Biochemist: This site on a bacterial ArsR family transcriptional regulator is a mostly helical surface where phenylalanine and methionine sit among charged and polar side chains. How does a nanobody cover the greasy part while satisfying its neighbors? Here are the sequences, each numbered consecutively, with no antibody scheme.

Target: MADRKTLIREYKERPKPAGVFQVKNNANGKIYLASSLNVEGSLNKQEFMLSSGAHRNKALQADWKKFGRYQFTFEILQIVKITEDPGFNVKDELSLLEEIWLEELEPVGDKGYNVNEKIREV

Starting nanobody: QVQLQESGGGLVQAGGSLRLSCAASGNTFSIKRMGWYRQAPGKEREFVAGIQGSDTFYADSVKGRFTISRDNAKNTVYLQMNSLKPEDTAVYYCAAQLYGETDWYWGQGTQVTVSS

Modelled complex:
């Protein structure tokens, strides 16, 4: 039977999924879209930064203050599927997925908080 | 309510190290998030490092040089600052957010000065 310290160690040592995520303002439909080599940690970071007033995206930070935390959803859109193919590169695959989602959602101007560039959250 | 007291600041030469401490008291059972922020003269306050549960976060400018850690038994968060540079000179603030609250609690700050 695994004890608490063993379970915590196993959680910390597990592979961290890379992926594409969004922060959506449900009050106005605007989306902040980004990718990360650690998508779960990066979603936690978004909420951490917004809650402290320190998020780098000033428009998103302002809307967070205006509309409040419960208007926002934090969602993983897609996780990079790891393959055994020769030449597979998680960073390249992540970049391609981010491009696809940027084209699908177009989260700029009235539709979002992005400024027409890919965003790699760390 | 929580109270936060920073310590460990001071004058250090470039390349040196300092360890900041932030002792929390009061309603510490409800702390969800803690972090370190800094403000240099003439600049806005900026995020340095944060901790939530087992997750840690760093500003790009300090990643690889600074390490945040927590001692739950002492209700204390630390910032180990290595390879210090003159641009790290600032007042460093500890901050905490409680579960169920939107506002953060802030310490009074501790001065870190890095000389060339």
């Amino acid at each position: 039977m695994a004890d608490r310290k063993t379970l915590i160690r196993e959680y910390k040592e597990r592979p961290k999924p890379a992926g594409v995520f969004q922060v959506k303002n449900n009050a106005n439909g605007k989306i902040y879209l980004a990718s990360s080599l650690n998508v779960e940690g990066s979603l936690n970071k978004q909420e951490f930064m917004l809650s402290s007033g320190a998020h780098r995206n000033k428009a998103l930070q302002a809307d967070w203050k205006k509309f409040g935390r419960y208007q926002f959803t934090f969602e993983i859109l897609q996780i990079v599927k790891i393959t055994e193919d020769p030449g597979f590169n998680v960073k390249d695959e992540l970049s391609l997925l981010e491009e696809i989602w940027l084209e699908e959602l177009e989260p700029v101007g009235d539709k979002g908080y992005n400024v027409n560039e890919k965003i790699r959250e760390v | 309510q929580v109270q936060l007291q920073e310590s460990g600041g001071g004058l250090v030469q470039a390349g040196g190290s300092l360890r900041l401490s932030c002792a929390a008291s009061g309603n510490t059972f409800s702390i969800k998030r803690m972090g370190w922020y800094r403000q240099a003269p003439g600049k806005e306050r900026e995020f340095v490092a944060g901790i939530q549960g087992s997750d840690t976060f760093y500003a790009d400018s300090v990643k690889g040089r600074f390490t945040i850690s927590r001692d739950n038994a002492k209700n204390t968060v630390y910032l180990q600052m290595n390879s210090l540079k003159p641009e790290d000179t600032a007042v460093y603030y500890c901050a905490a957010q409680l579960y169920g609250e939107t506002d953060w609690y802030w310490g009074q700050g501790t001065q870190v000065t890095v000389s060339s």

Structural biologist: The structures are all models, so every effect on binding is a prediction, not a measurement. Initially, the binder's R33, F47, Q52, F57 and W104 surround the target's F48. Binder R33 and D60 form salt bridges with target E47 and R56, respectively, and binder Y37 hydrogen-bonds to target S52.

Biochemist: What do G35Y in CDR1 and G50W in CDR2 do in the first round?

Structural biologist: The predicted effect is strongly negative. Both glycines lie at the edge of target F48, and with rings in their place the model finds no reliable docking. Crowding is plausible, though either mutation could be responsible.

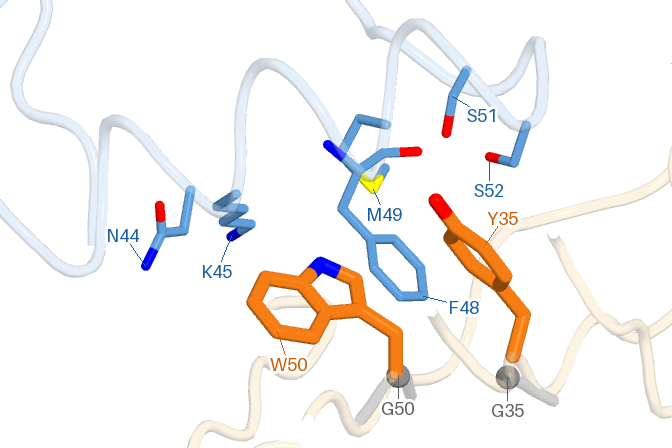
G35Y and G50W near target F48, M49 and S52, with old side chains gray, new ones orange and target residues blue. These views use one predicted model apiece and draw its polar contacts as dashes; only those that persist from model to model count as bonds in the text.

Biochemist: What about D55G with F57S, both in CDR2?

Structural biologist: That variant is far less likely to bind, by the model, and has no dependable pose. D55 gives up a hydrogen bond to target N44, and F57 a ring lying against target N44, K45 and F48. Glycine and serine probably leave that surface uncovered.

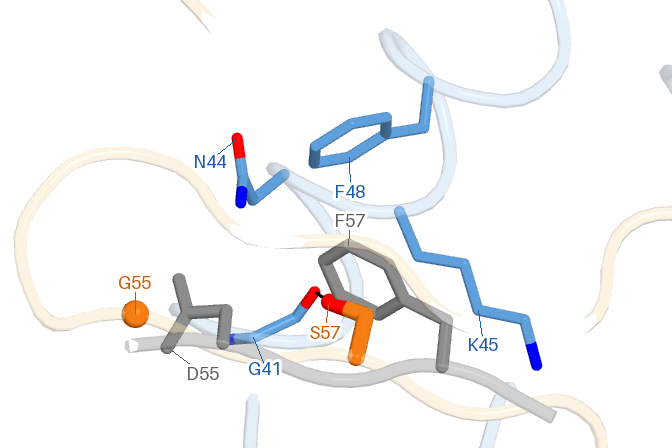
D55G and F57S beside target N44, K45 and F48.

Biochemist: And M34Q alone, in CDR1?

Structural biologist: Predicted binding is improved, making this the running best. Methionine and glutamine both merely graze target F48, and binder R33 loses its hydrogen bond to target S51, so the contacts don't explain the gain.

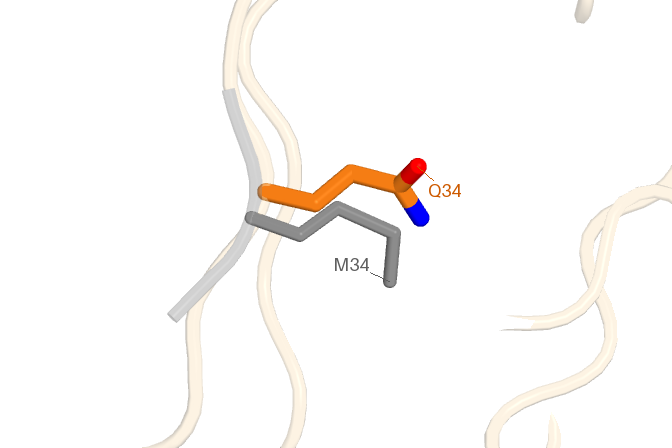
M34Q, with no target residue close enough to be drawn.

Biochemist: On that background, how do R33Y in CDR1 and I51Y in CDR2 fare?

Structural biologist: They come out far behind in the prediction, with no trustworthy complex. Tyrosine cannot reproduce R33's salt bridge to target E47, while I51, which only brushes target F48, gains bulk. Either could be the trouble.

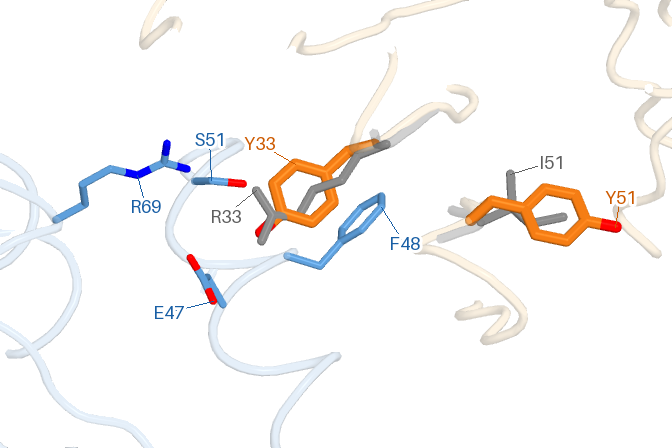
R33Y and I51Y with target E47, F48, S51 and R69.

Biochemist: Take Q52M in CDR2 with W104N in CDR3.

Structural biologist: The pair is predicted to be very harmful, leaving the docking uncertain. Q52 has only slight contact with target N44 and F48, but W104 covers target F48, S51 and S52 and hydrogen-bonds to the S51 backbone. I suspect the lost ring, without being able to separate the mutations.

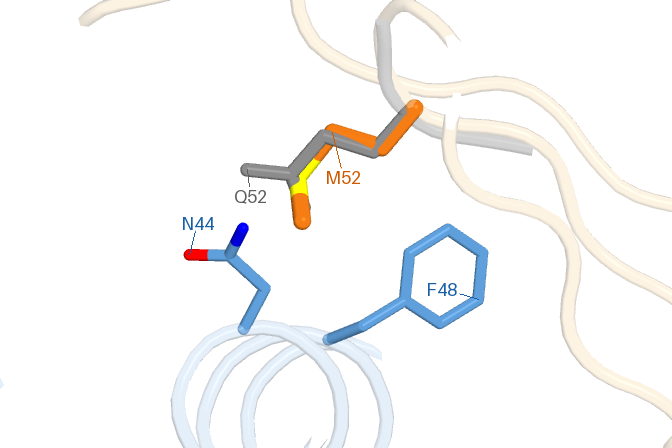
Q52M beside target N44 and F48.

Biochemist: What happens with R33S and G50S?

Structural biologist: Predicted binding is sharply reduced, and no convincing pose emerges. Serine at 33 lacks arginine's charge for target E47 and its reach across F48. At 50, even a small side chain might intrude near target F48.

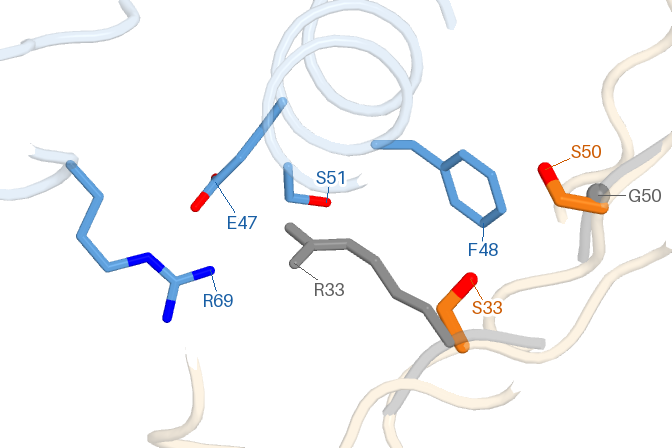
R33S and G50S near target E47, F48 and S51.

Biochemist: And R33N with T102N, in CDR3?

Structural biologist: The predicted effect is negative. N33 still meets target F48 but loses the E47 salt bridge. Binder K32 takes that over, while also approaching the like-charged target R69. Position 102 trades a faint contact with target S51 for one with R69, apparently little compensation.

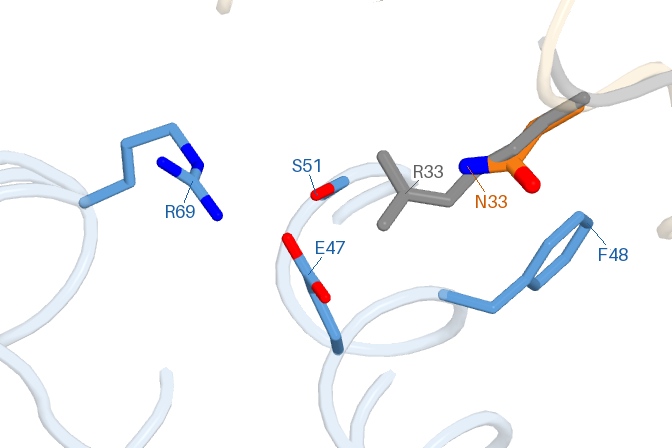
R33N with target E47, F48, S51 and R69.

Biochemist: What does S54V do in CDR2?

Structural biologist: It is predicted to be harmless, with no real gain. Valine rests against target Y11, which serine only skims, but this peripheral contact seems to add little. The running best still carries only M34Q.

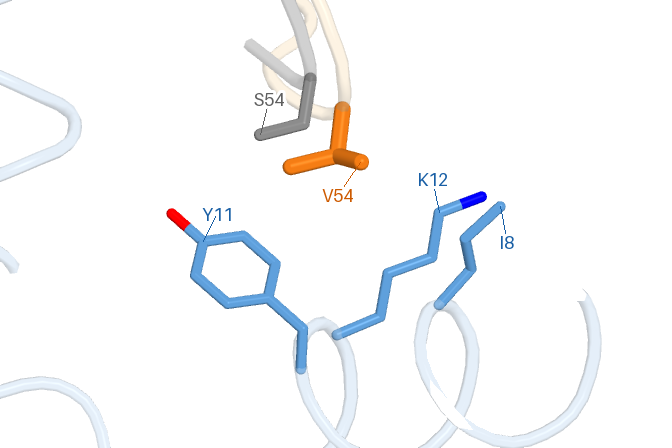
S54V near target I8, Y11 and K12.

Biochemist: How about S54F with F57N?

Structural biologist: By the model, binding is much less likely, and the nanobody cannot be placed reliably. Position 54 gains a ring near target Y11, while 57 loses the one covering target N44, K45 and F48. As with serine, a small polar residue at 57 may be a poor cover.

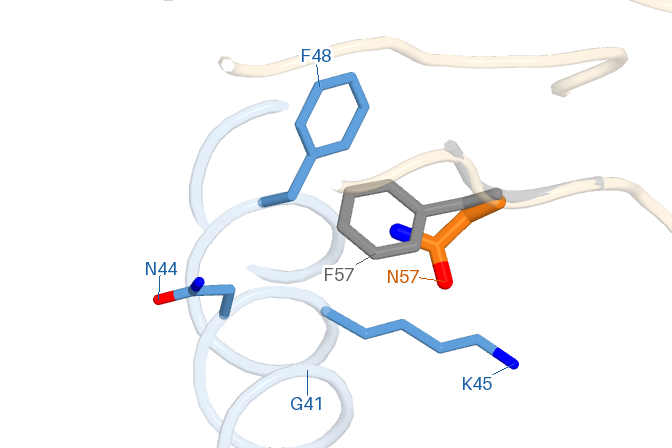
F57N beside target N44, K45 and F48.

Biochemist: Next, F57I with T102Q?

Structural biologist: They come out ahead in the prediction and join the running best. The pose shifts: I57 leaves target N44 and lies against K45, F48 and M49, a good chemical match for a hydrocarbon side chain. Q102, longer than threonine, settles against target R69. Binder K32 gains a salt bridge to E47, R33 regains its bond to S51, and Y37 bonds to the S52 backbone while losing its packing there. Neither mutation can claim sole credit.

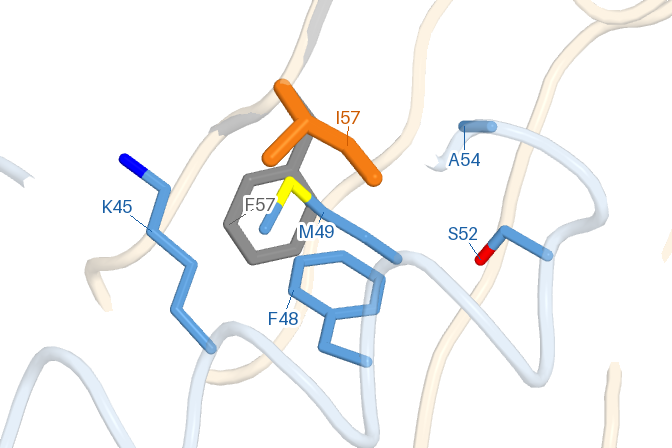
F57I with target K45, F48 and M49.

Biochemist: From there, what of I51A and D55A in CDR2?

Structural biologist: Predicted binding is reduced. The contacts hardly change: 51 still grazes target F48 and 55 still leans on it. The cause might be weaker support for the loop, but the interface doesn't show it.

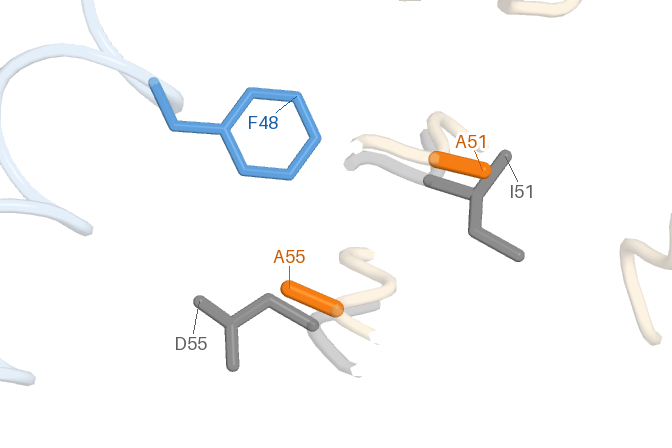
I51A and D55A near target F48.

Biochemist: And R33K with Q102I?

Structural biologist: This variant falls far behind in the prediction. Lysine keeps the salt bridge to target E47 and the contact with F48, but drops the S51 hydrogen bond. I102 leaves target R69 and only brushes S51. The pose moves, and binder K32 loses its bridge to E47.

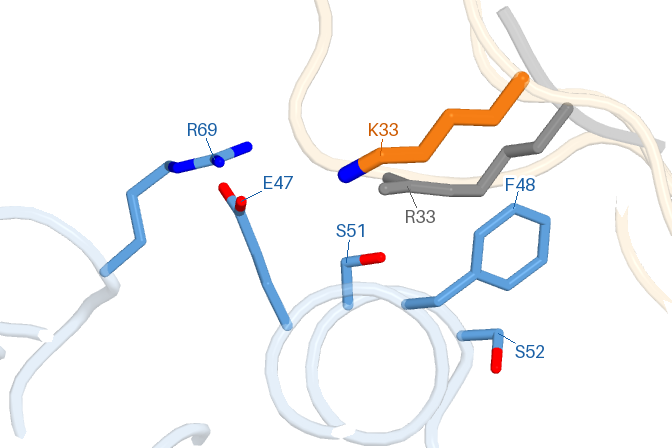
R33K with target E47, F48, S51 and R69.

Biochemist: What about R33K with I57Y?

Structural biologist: The predicted effect is positive, and both enter the running best. K33 pairs with target E47 and lies along F48 and S51, despite the nearby positive R69. Y57 covers target K45 and F48, while the binder's framework F47 picks up F48 and the M49 that 57 relinquishes. Q102 now hydrogen-bonds to the backbone of target W64 and R69. Since lysine is accepted here, Q102I looks the likelier culprit in the previous round.

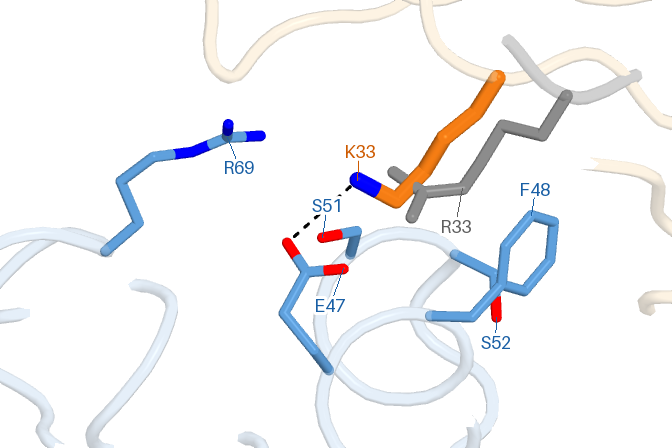
R33K near target E47, F48, S51 and S52.

Biochemist: How do Q97W and Q102I fare, both in CDR3?

Structural biologist: They are predicted to be severely harmful, and the model settles on no credible arrangement. Isoleucine's side chain cannot make Q102's hydrogen bonds to the target backbone. Tryptophan also adds bulk where Q97 just reaches target S51 and R69, so the blame may be shared.

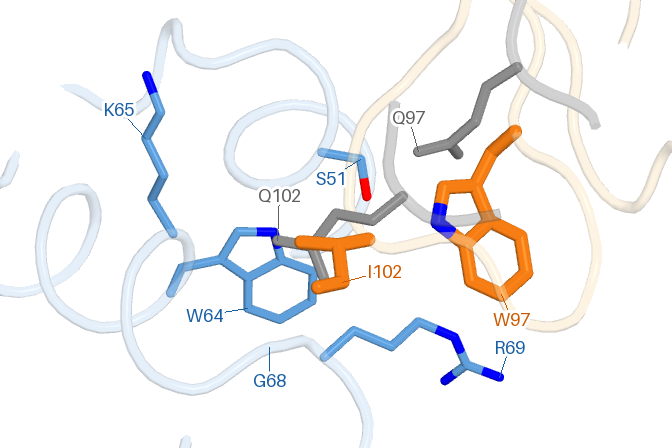
Q97W and Q102I with target S51, W64, G68 and R69.

Biochemist: And K33W with W104L?

Structural biologist: Predicted binding is essentially unchanged, so the running best stands. W33 forfeits the E47 salt bridge but spreads over target F48, S51 and S52. L104 loses the backbone hydrogen bond and retains only a glancing contact with S51. One tryptophan may be standing in for the other, which suggests that neither the charge at 33 nor the ring at 104 is indispensable.

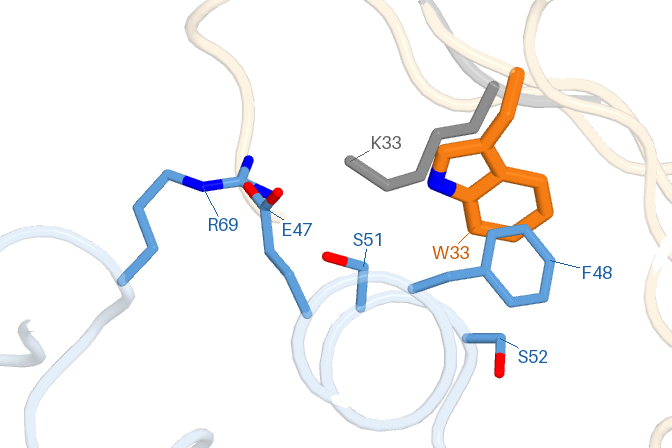
K33W beside target F48, S51 and S52.

Biochemist: What comes of G50I with Y57V?

Structural biologist: The predicted effect is heavily negative, with no well-defined complex. Valine offers less surface than tyrosine to target K45 and F48, and isoleucine adds bulk beside F48. Every replacement of G50 so far fares badly, though always with a second mutation.

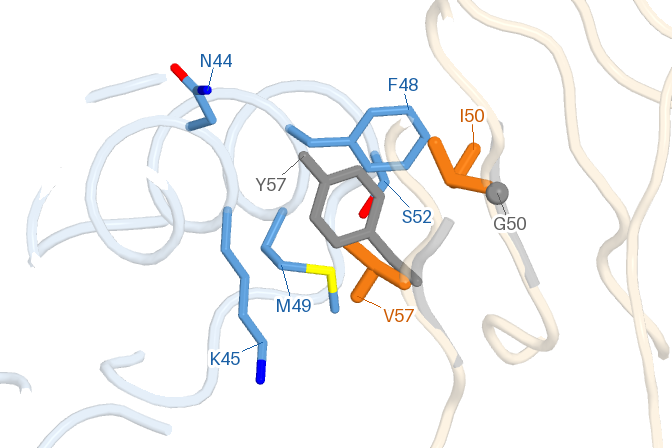
G50I and Y57V near target K45, F48 and M49.

Biochemist: And Y57L with Q102Y?

Structural biologist: They are much less likely to bind, by the model, and the pose is unresolved. Leucine removes the ring over target K45 and F48, although the similar isoleucine works in an earlier running best. That points tentatively to Q102Y, which replaces the amide that bonds to the backbone of target W64 and R69.

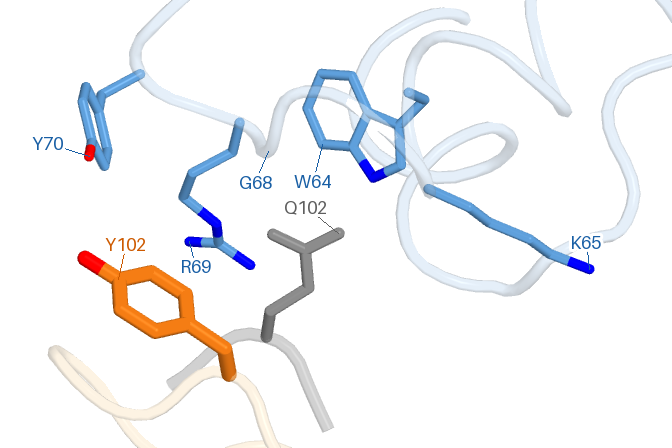
Q102Y with target W64, G68 and R69.

Biochemist: What about K33R with D55S?

Structural biologist: The pair comes out behind in the prediction. Arginine keeps the contacts with target E47, F48 and S51 and adds a hydrogen bond to S51. Position 55 goes from skimming target N44 to having no steady contact. Those small changes don't clearly explain the loss.

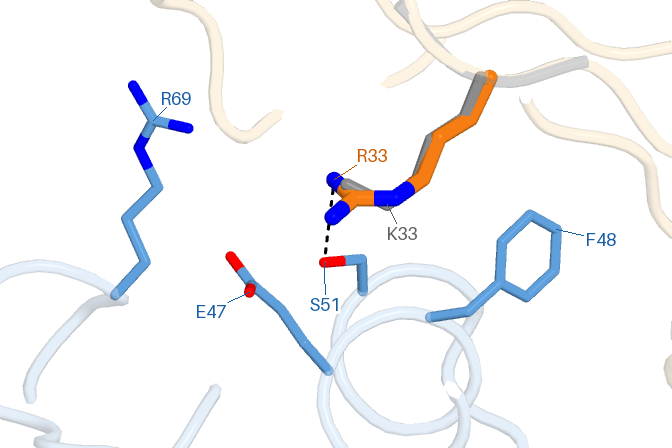
K33R with target E47, F48, S51 and R69.

Biochemist: Which design is best overall?

Structural biologist: The one from round thirteen, carrying R33K, M34Q, F57Y and T102Q relative to the start. Its predicted binding is greatly improved, and its modeled interface is confident.

Final nanobody: QVQLQESGGGLVQAGGSLRLSCAASGNTFSIKKQGWYRQAPGKEREFVAGIQGSDTYYADSVKGRFTISRDNAKNTVYLQMNSLKPEDTAVYYCAAQLYGEQDWYWGQGTQVTVSS

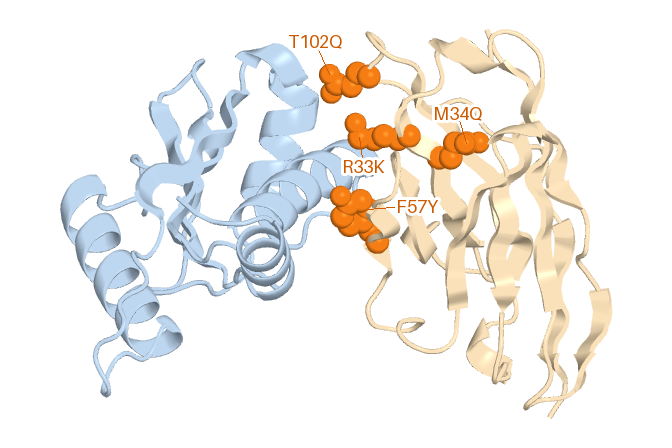
The final complex, with the target pale blue, the binder pale orange and side chains that differ from the start as orange spheres.

Biochemist: So what does this target want from a binder?

Structural biologist: The predictions favor broad cover of target F48 and its neighbors, with polar partners around the edge. Binder 57 suits tyrosine, isoleucine or phenylalanine, and framework F47 covers target F48, M49, S52 and A54. Binder Y37 and W104 supply rings and hydrogen bonds at target S52 and S51. Position 33 favors a long positive side chain that, with K32, pairs with target E47, although tryptophan is tolerated there alongside L104. Binder D60 matches target R56, Q102 offers an amide to the backbone of target W64 and R69, and Q34 helps for no evident reason.

The predictions argue against side chains at 50, small residues at 33 or 57, isoleucine or tyrosine at 102, and replacing D55. Those warnings all come from paired mutations, so each remains an inference.